User: The target is S-ribosylhomocysteine lyase from Eubacteriales.

Target sequence: MKSNVESFQLDHTKVKAPYVRKCCVLDGKNGDKVTKFDLRFLQPNKEVFETNAIHGLEHLLATFLRDNMDGVIDLSPMGCRTGYYLIMWGDVEPSYVKAGLEKSLEMVLVAENIPAASEEECGNYRDLSLEGAQKYARKVLEEGFSLNIYGEK

Starting nanobody, numbered sequentially: QVQLQESGGGLVQAGGSLRLSCAVSGSTVSDFVMGWYRQAPGKQREFVASIFRGGNIYYRDSVKGRFTISRDNAKNTVYLQMNSLKPEDTAVYYCNALDVSGPPSESDADYWGQGTQVTVSS

Structure prediction before any mutation:
Amino acid sequence: MKSNVESFQLDHTKVKAPYVRKCCVLDGKNGDKVTKFDLRFLQPNKEVFETNAIHGLEHLLATFLRDNMDGVIDLSPMGCRTGYYLIMWGDVEPSYVKAGLEKSLEMVLVAENIPAASEEECGNYRDLSLEGAQKYARKVLEEGFSLNIYGEK
Amino acid sequence: QVQLQESGGGLVQAGGSLRLSCAVSGSTVSDFVMGWYRQAPGKQREFVASIFRGGNIYYRDSVKGRFTISRDNAKNTVYLQMNSLKPEDTAVYYCNALDVSGPPSESDADYWGQGTQVTVSS
């Protein structure tokens, strides 16, 4: 079966994580624009987040990205657990997202709590790890997010 | 085989100082993002400080200005200088080494020491 989903057209064997990739810009009928980003943390087919780490990091980044950038619509973990999709209002440049993401990850390193961690606020509140989230924040901040998804040229 | 050995813990009065050491063997300390975590009884292990390979340093807010992380590549050791200690700093302190340079197929790039007890009496 062949699908027109944009992420399925990316050759995951040729990219080098971590990177920020602009997937597409969608036009609304009234001239509004929405940009989708692939925030790839881990090397596809080689590495994977623990479930409590990707979930804890999602809660932190959902909060901190909104503190550091305008126009955040949504942040969602990828089913393959190698990164996140970010949806933004407007036609947004990858460099803006990289700067906001890296600042937000610095805030993860020093965070003392995971936001929205109660049974009332979260659908699986036991599957959250601050230490796990911080491990991956340290990893990708040390490596640095690339805007050139095929590695250095 | 990478091993981390903490030392320098002990009992100290509030306002006092301690210097923790983390000796790395089996690899070169400069290959890691090094860090200190701590765990008090009944609490989750929490971030204290980290030094990145390029020298960037991050601290938990409650220890900024009191604690200093440093790295001595010649001695293959990371330090945590703890000044103006408070009873709230009482915990087991763990050294952590995060290897970001390993092959993509390796499953565990994170090493922990056994910990050293720090007790701050009021």

Reply: Every structure and binding outcome here comes from prediction rather than measurement.

User: Is G35N with S50R expected to enhance or reduce affinity?

Reply: It is expected to reduce it sharply. In the starting nanobody, Gly35 in CDR1 grazes the target's Arg138, and Ser50 in CDR2 hydrogen-bonds to it. The mutant cannot be placed reliably on the target. Larger side chains may crowd Arg138, and Arg50 could repel it, but their effects cannot be separated.

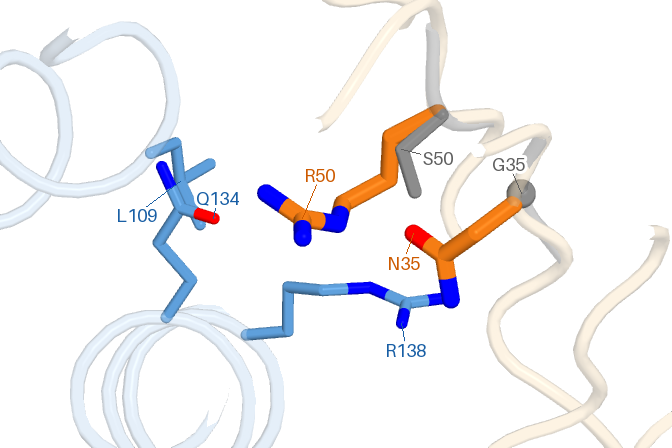
S50R and G35N on the earlier pose near target Leu109, Gln134 and Arg138, with old side chains gray, new ones orange and target residues blue. Only one of the repeated predictions is pictured each time, with dashes for its possible hydrogen bonds; a bond that most other predictions lack is treated as absent in the text.

User: What is your verdict on P104L: a help, a hindrance or neither?

Reply: A predicted help. Pro104 in CDR3 rests against the target's Lys46, whereas leucine lies against its helical Lys135, Tyr136 and Lys139. The aromatic ring and lysine carbon chains plausibly offer a good hydrophobic seat. The binder's Val100 gains a backbone hydrogen bond to Lys139, and its Pro103 meets target Glu47. Binder Tyr58 loses its hydrogen bond to target Glu106, and binder Leu98 leaves Lys139. This becomes the best design so far.

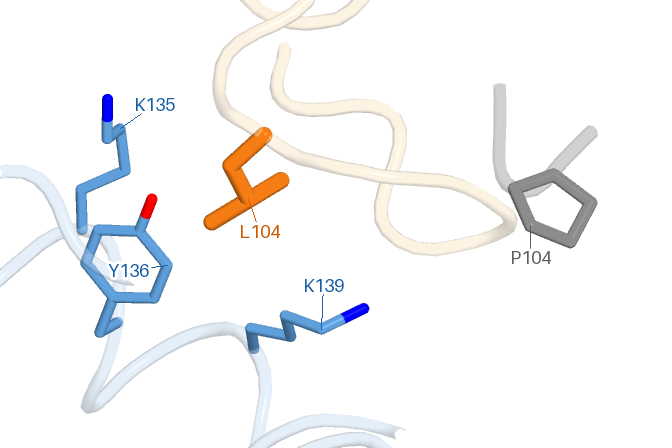
P104L beside target Lys135, Tyr136 and Lys139, with the old binder laid onto the new pose.

User: Does V100P leave binding unchanged?

Reply: No, predicted binding goes up. Like valine, proline at this CDR3 position touches the target's Lys139 and Glu142 and makes a backbone hydrogen bond to Lys139. The binder also recovers the Tyr58 hydrogen bond and the Leu98 contact just lost. Proline may steady the loop in a useful shape. V100P is kept alongside P104L.

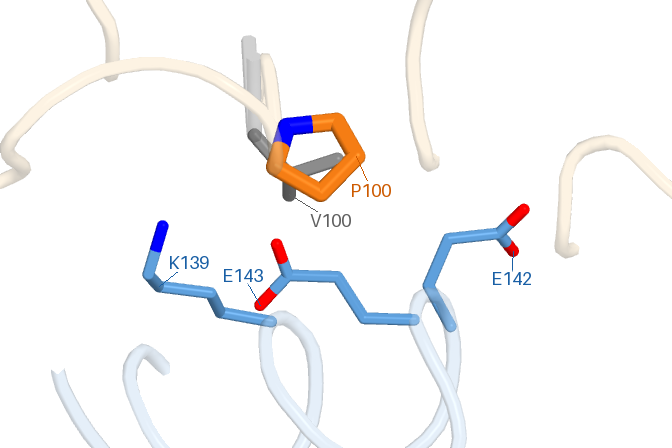
V100P beside target Lys139, Glu142 and Glu143.

User: Would L104R hurt how this binder sticks?

Reply: Yes, it is predicted to hurt badly against the best design so far. Leucine's fit against target Lys135, Tyr136 and Lys139 gives way to an uncertain binding mode. A positive charge between those lysines is probably unwelcome, so Leu104 stays.

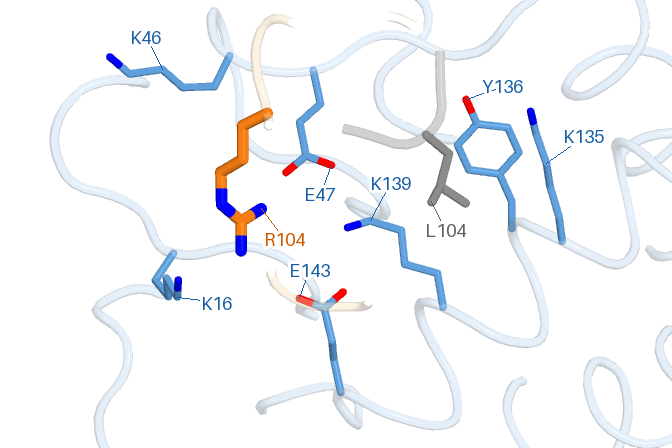
L104R on the earlier pose, near target Lys135, Tyr136 and Lys139.

User: Is S50Q with P103V expected to increase affinity?

Reply: No, a large decrease is expected. The binder's Ser50 now only brushes target Arg138, while its Pro103 leans on target Glu47. No dependable complex emerges with the substitutions. Glutamine could be too bulky, or valine could change the shape of CDR3. Neither is kept.

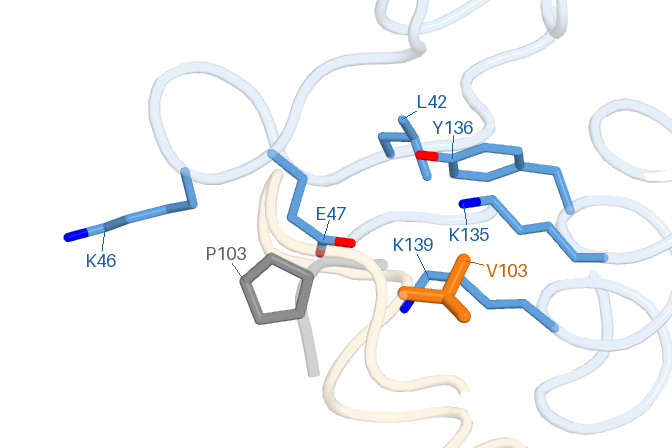
P103V on the earlier pose, near target Lys46 and Glu47.

User: Does the F52L and L98V mutant bind less or more avidly than the best design so far?

Reply: Far less avidly, by prediction. Phe52 in CDR2 nestles among the target's Leu109, Arg138, Leu141 and Glu142, while Leu98 in CDR3 lies along its Lys135, Arg138 and Lys139. The mutant has no trustworthy placement. Both replacements are hydrophobic but smaller, so either might leave a gap. Both are dropped.

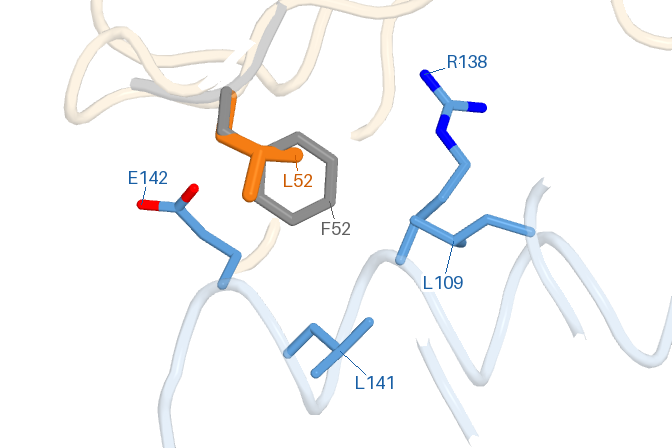
F52L on the earlier pose, among target Leu109, Arg138, Leu141 and Glu142.

User: Should Y58W with D110R enhance or reduce affinity?

Reply: A steep reduction is expected. Tyr58 in CDR2 hydrogen-bonds to target Glu106 and rests against it and Leu109, while Asp110 in CDR3 skims target Lys135. The mutant's position is unresolved. Tryptophan lacks tyrosine's hydroxyl, and arginine brings a like charge toward Lys135. Either could be responsible, and neither is retained.

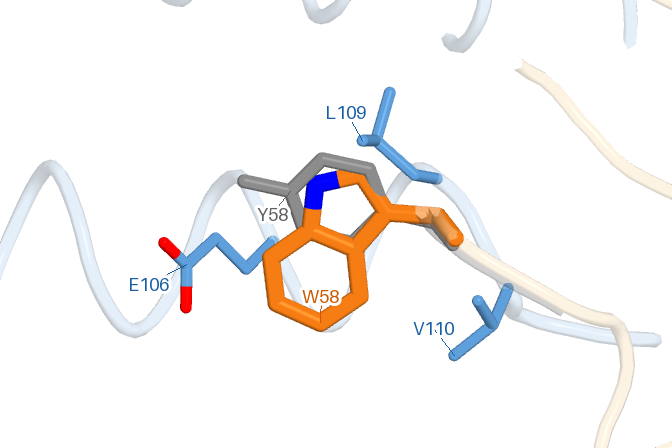
Y58W on the earlier pose, near target Glu106, Leu109 and Val110.

User: Is F52D with S105L a help, a hindrance or neither?

Reply: A major hindrance in the predictions, so it is set aside. Ser105 in CDR3 has only glancing contact with the target's Val48, Glu50 and Tyr136, while the binder's Phe52 fills its largely hydrophobic patch. The mutant finds no convincing fit. Aspartate beside target leucines and Glu142 looks unfavorable, although Leu105 may contribute.

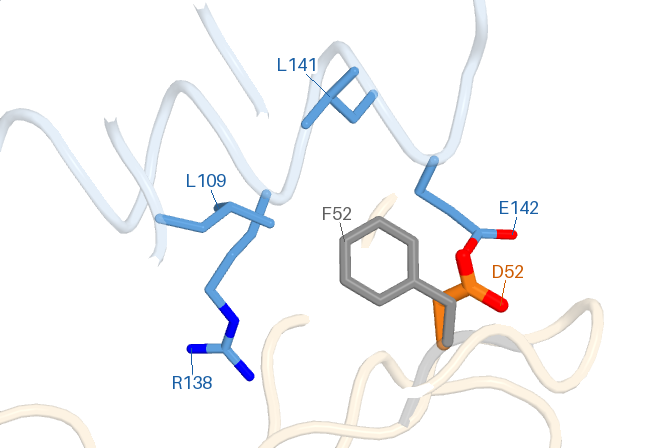
F52D on the earlier pose, among target Leu109, Arg138, Leu141 and Glu142.

User: Does F52M alone leave binding unchanged?

Reply: No, computed binding goes down. Methionine still touches target Glu142 but loses phenylalanine's contacts with Leu109, Arg138 and Leu141. This suggests that hydrophobicity is not enough and that the broad, flat ring matters. Phe52 stays.

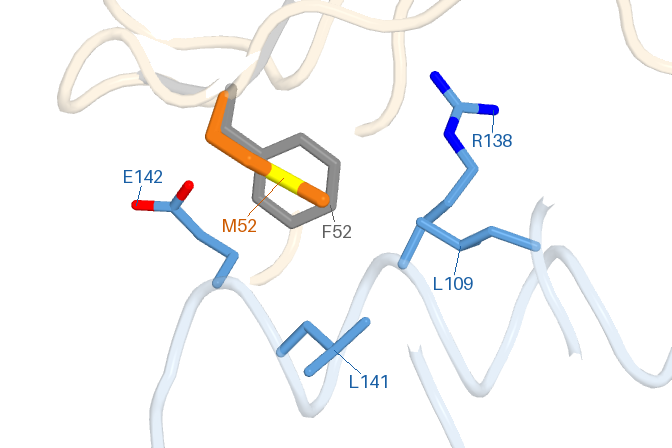
F52M beside target Leu109, Arg138, Leu141 and Glu142.

User: Would F52R hurt binding?

Reply: Yes, it is predicted to hurt greatly. The nanobody adopts a different pose, in which Arg52 forms a salt bridge with target Asp67, hydrogen-bonds to Asn68 and touches Met107. These contacts replace all of phenylalanine's and apparently fail to compensate, so the substitution is dropped.

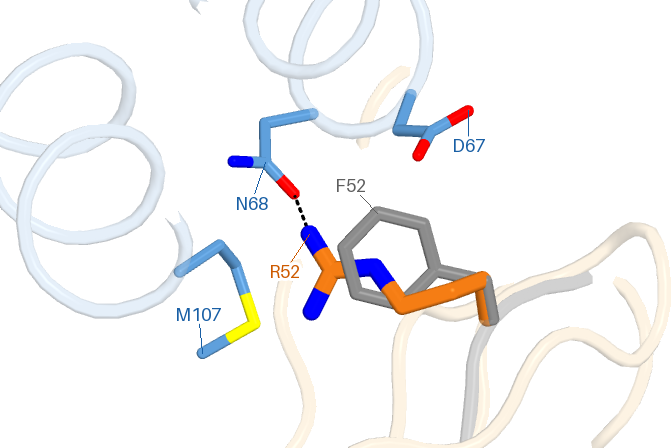
F52R near target Asp67, Asn68 and Met107, with the old binder laid onto the new pose.

User: Is L104A expected to increase affinity?

Reply: No, a decrease is expected. Alanine still touches target Tyr136 and Lys139 but loses Lys135. New hydrogen bonds, from its backbone to Tyr136 and from binder Ser50 to target Arg138, do not make up the difference. Leucine probably covers this surface better, and it stays.

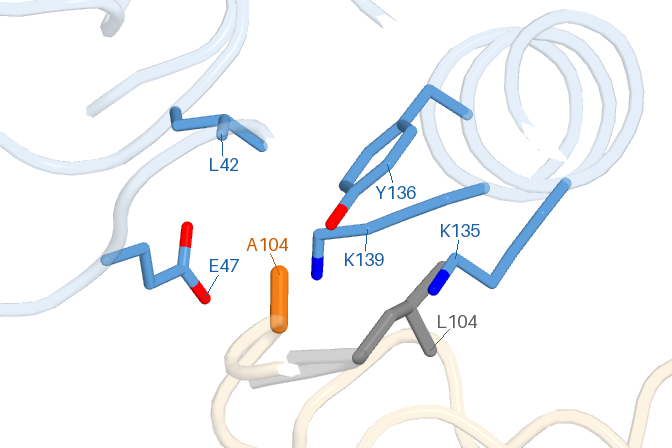
L104A beside target Lys135, Tyr136 and Lys139.

User: Does V33I bind less or more avidly than the best design so far?

Reply: About equally, by prediction. Isoleucine in CDR1 keeps valine's contacts with target Arg138 and Glu142 but loses the backbone hydrogen bond to Arg138. The binder's Tyr37 gains a hydrogen bond to that arginine, while its Leu98 slips off target Lys139. The changes seem to cancel, and Val33 remains.

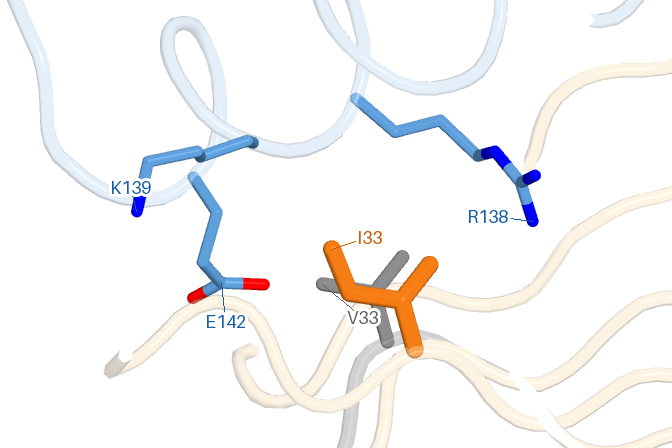
V33I beside target Arg138, Lys139 and Glu142.

User: Is L98Y expected to enhance or reduce affinity?

Reply: It is expected to reduce it severely. The binder's Leu98 fits along target Lys135, Arg138 and Lys139, but with tyrosine no credible arrangement appears. The ring may be too large for that space, so leucine stays.

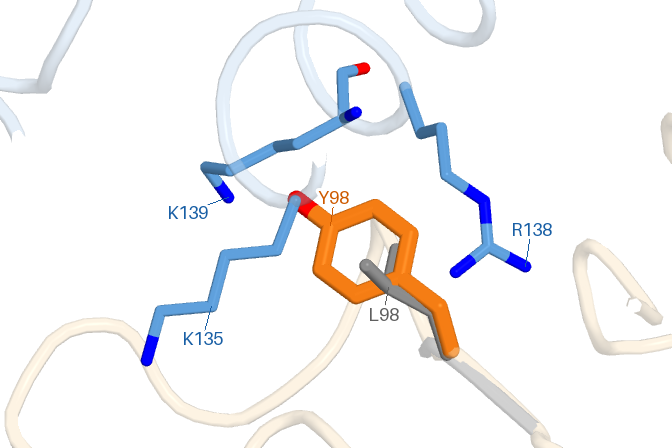
L98Y on the earlier pose, beside target Lys135, Arg138 and Lys139.

User: What is your verdict on P103N with S105N?

Reply: A predicted help. In CDR3, Asn103 keeps proline's contact with target Glu47 and adds a hydrogen bond to the backbone of Lys46. Where serine made only light contact, Asn105 hydrogen-bonds to the backbone of target Val48 and rests against Glu50. Binder Leu104 also gains a backbone hydrogen bond to target Lys135. Small amides seem suited to this loop's exposed backbone, though neither can be credited alone. Both join the best design so far.

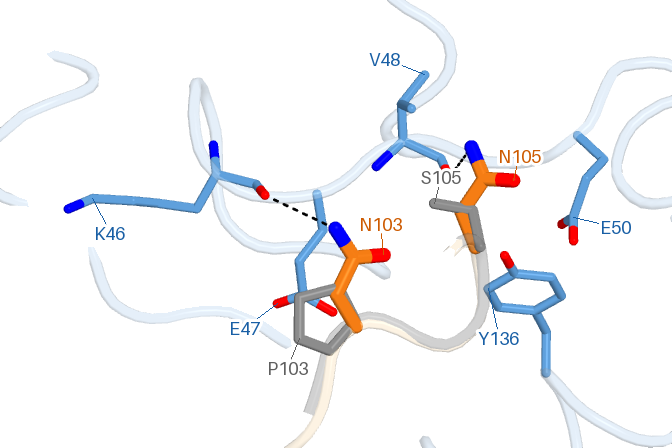
S105N and P103N beside target Lys46, Glu47, Val48, Glu50 and Tyr136.

User: Does G54N with Y58K leave binding unchanged?

Reply: No, predicted binding falls steeply. In CDR2, Asn54 only grazes target Glu142, as glycine does. Lys58 still touches target Glu106 and Leu109, trading tyrosine's hydrogen bond for a salt bridge with Glu106. A like-charge approach between binder Asp61 and target Glu112 also disappears. These contacts do not explain the drop. Losing the ring or glycine's backbone freedom might matter, and neither substitution is kept.

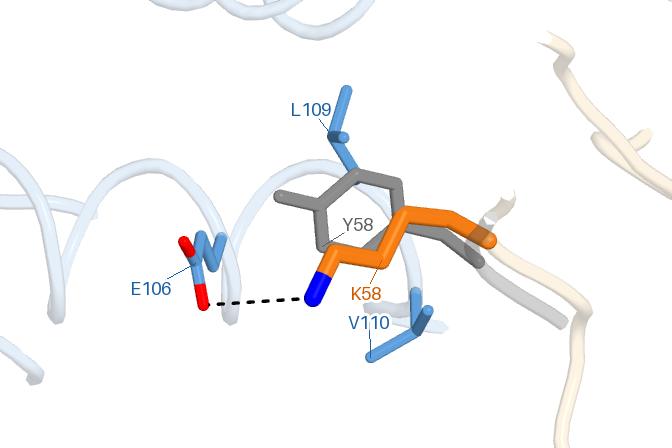
Y58K beside target Glu106, Leu109 and Val110.

User: Which design comes out best, and what does this target want?

Reply: The best carries P104L, V100P, P103N and S105N, all in CDR3. It is predicted to bind far better than the start, with a confidently modelled interface.

Final sequence: QVQLQESGGGLVQAGGSLRLSCAVSGSTVSDFVMGWYRQAPGKQREFVASIFRGGNIYYRDSVKGRFTISRDNAKNTVYLQMNSLKPEDTAVYYCNALDPSGNLNESDADYWGQGTQVTVSS

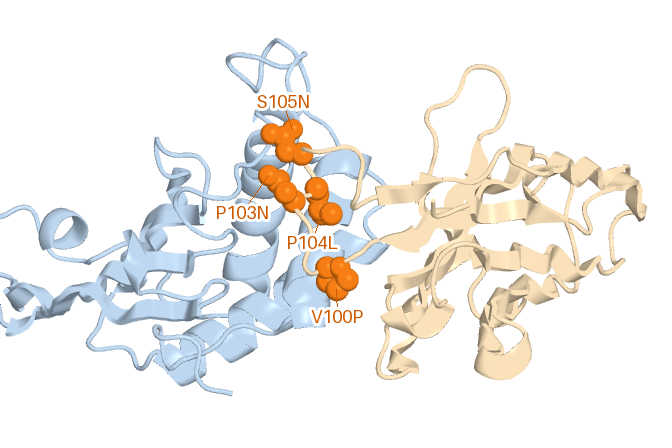
The final complex, with the target pale blue, the binder pale orange and side chains that differ from the start as orange spheres.

The predictions favor covering the target's helical face around Arg138 with well-fitted hydrophobic side chains. On the binder, that means phenylalanine at 52, leucines at 98 and 104, and valine or isoleucine at 33. They also favor proline at 100 and the asparagine pair at 103 and 105, which reaches the backbone of the target's Lys46 to Val48 loop.

Binder Tyr58 is worth keeping against target Glu106 and Leu109, though it changes only in paired substitutions. Other binder contacts go untested: Phe47 against target Leu109 and Val110, Asn96 hydrogen-bonded to Arg138, and salt bridges from Arg45, Arg53 and Arg60 to Glu131, Glu142 and Glu112, respectively.

The predictions disfavor replacing the binder's Phe52, putting arginine or alanine at 104, or enlarging 98 to tyrosine. Less certainly, they argue against bulk at 50. A new salt bridge alone is no sign of a better design.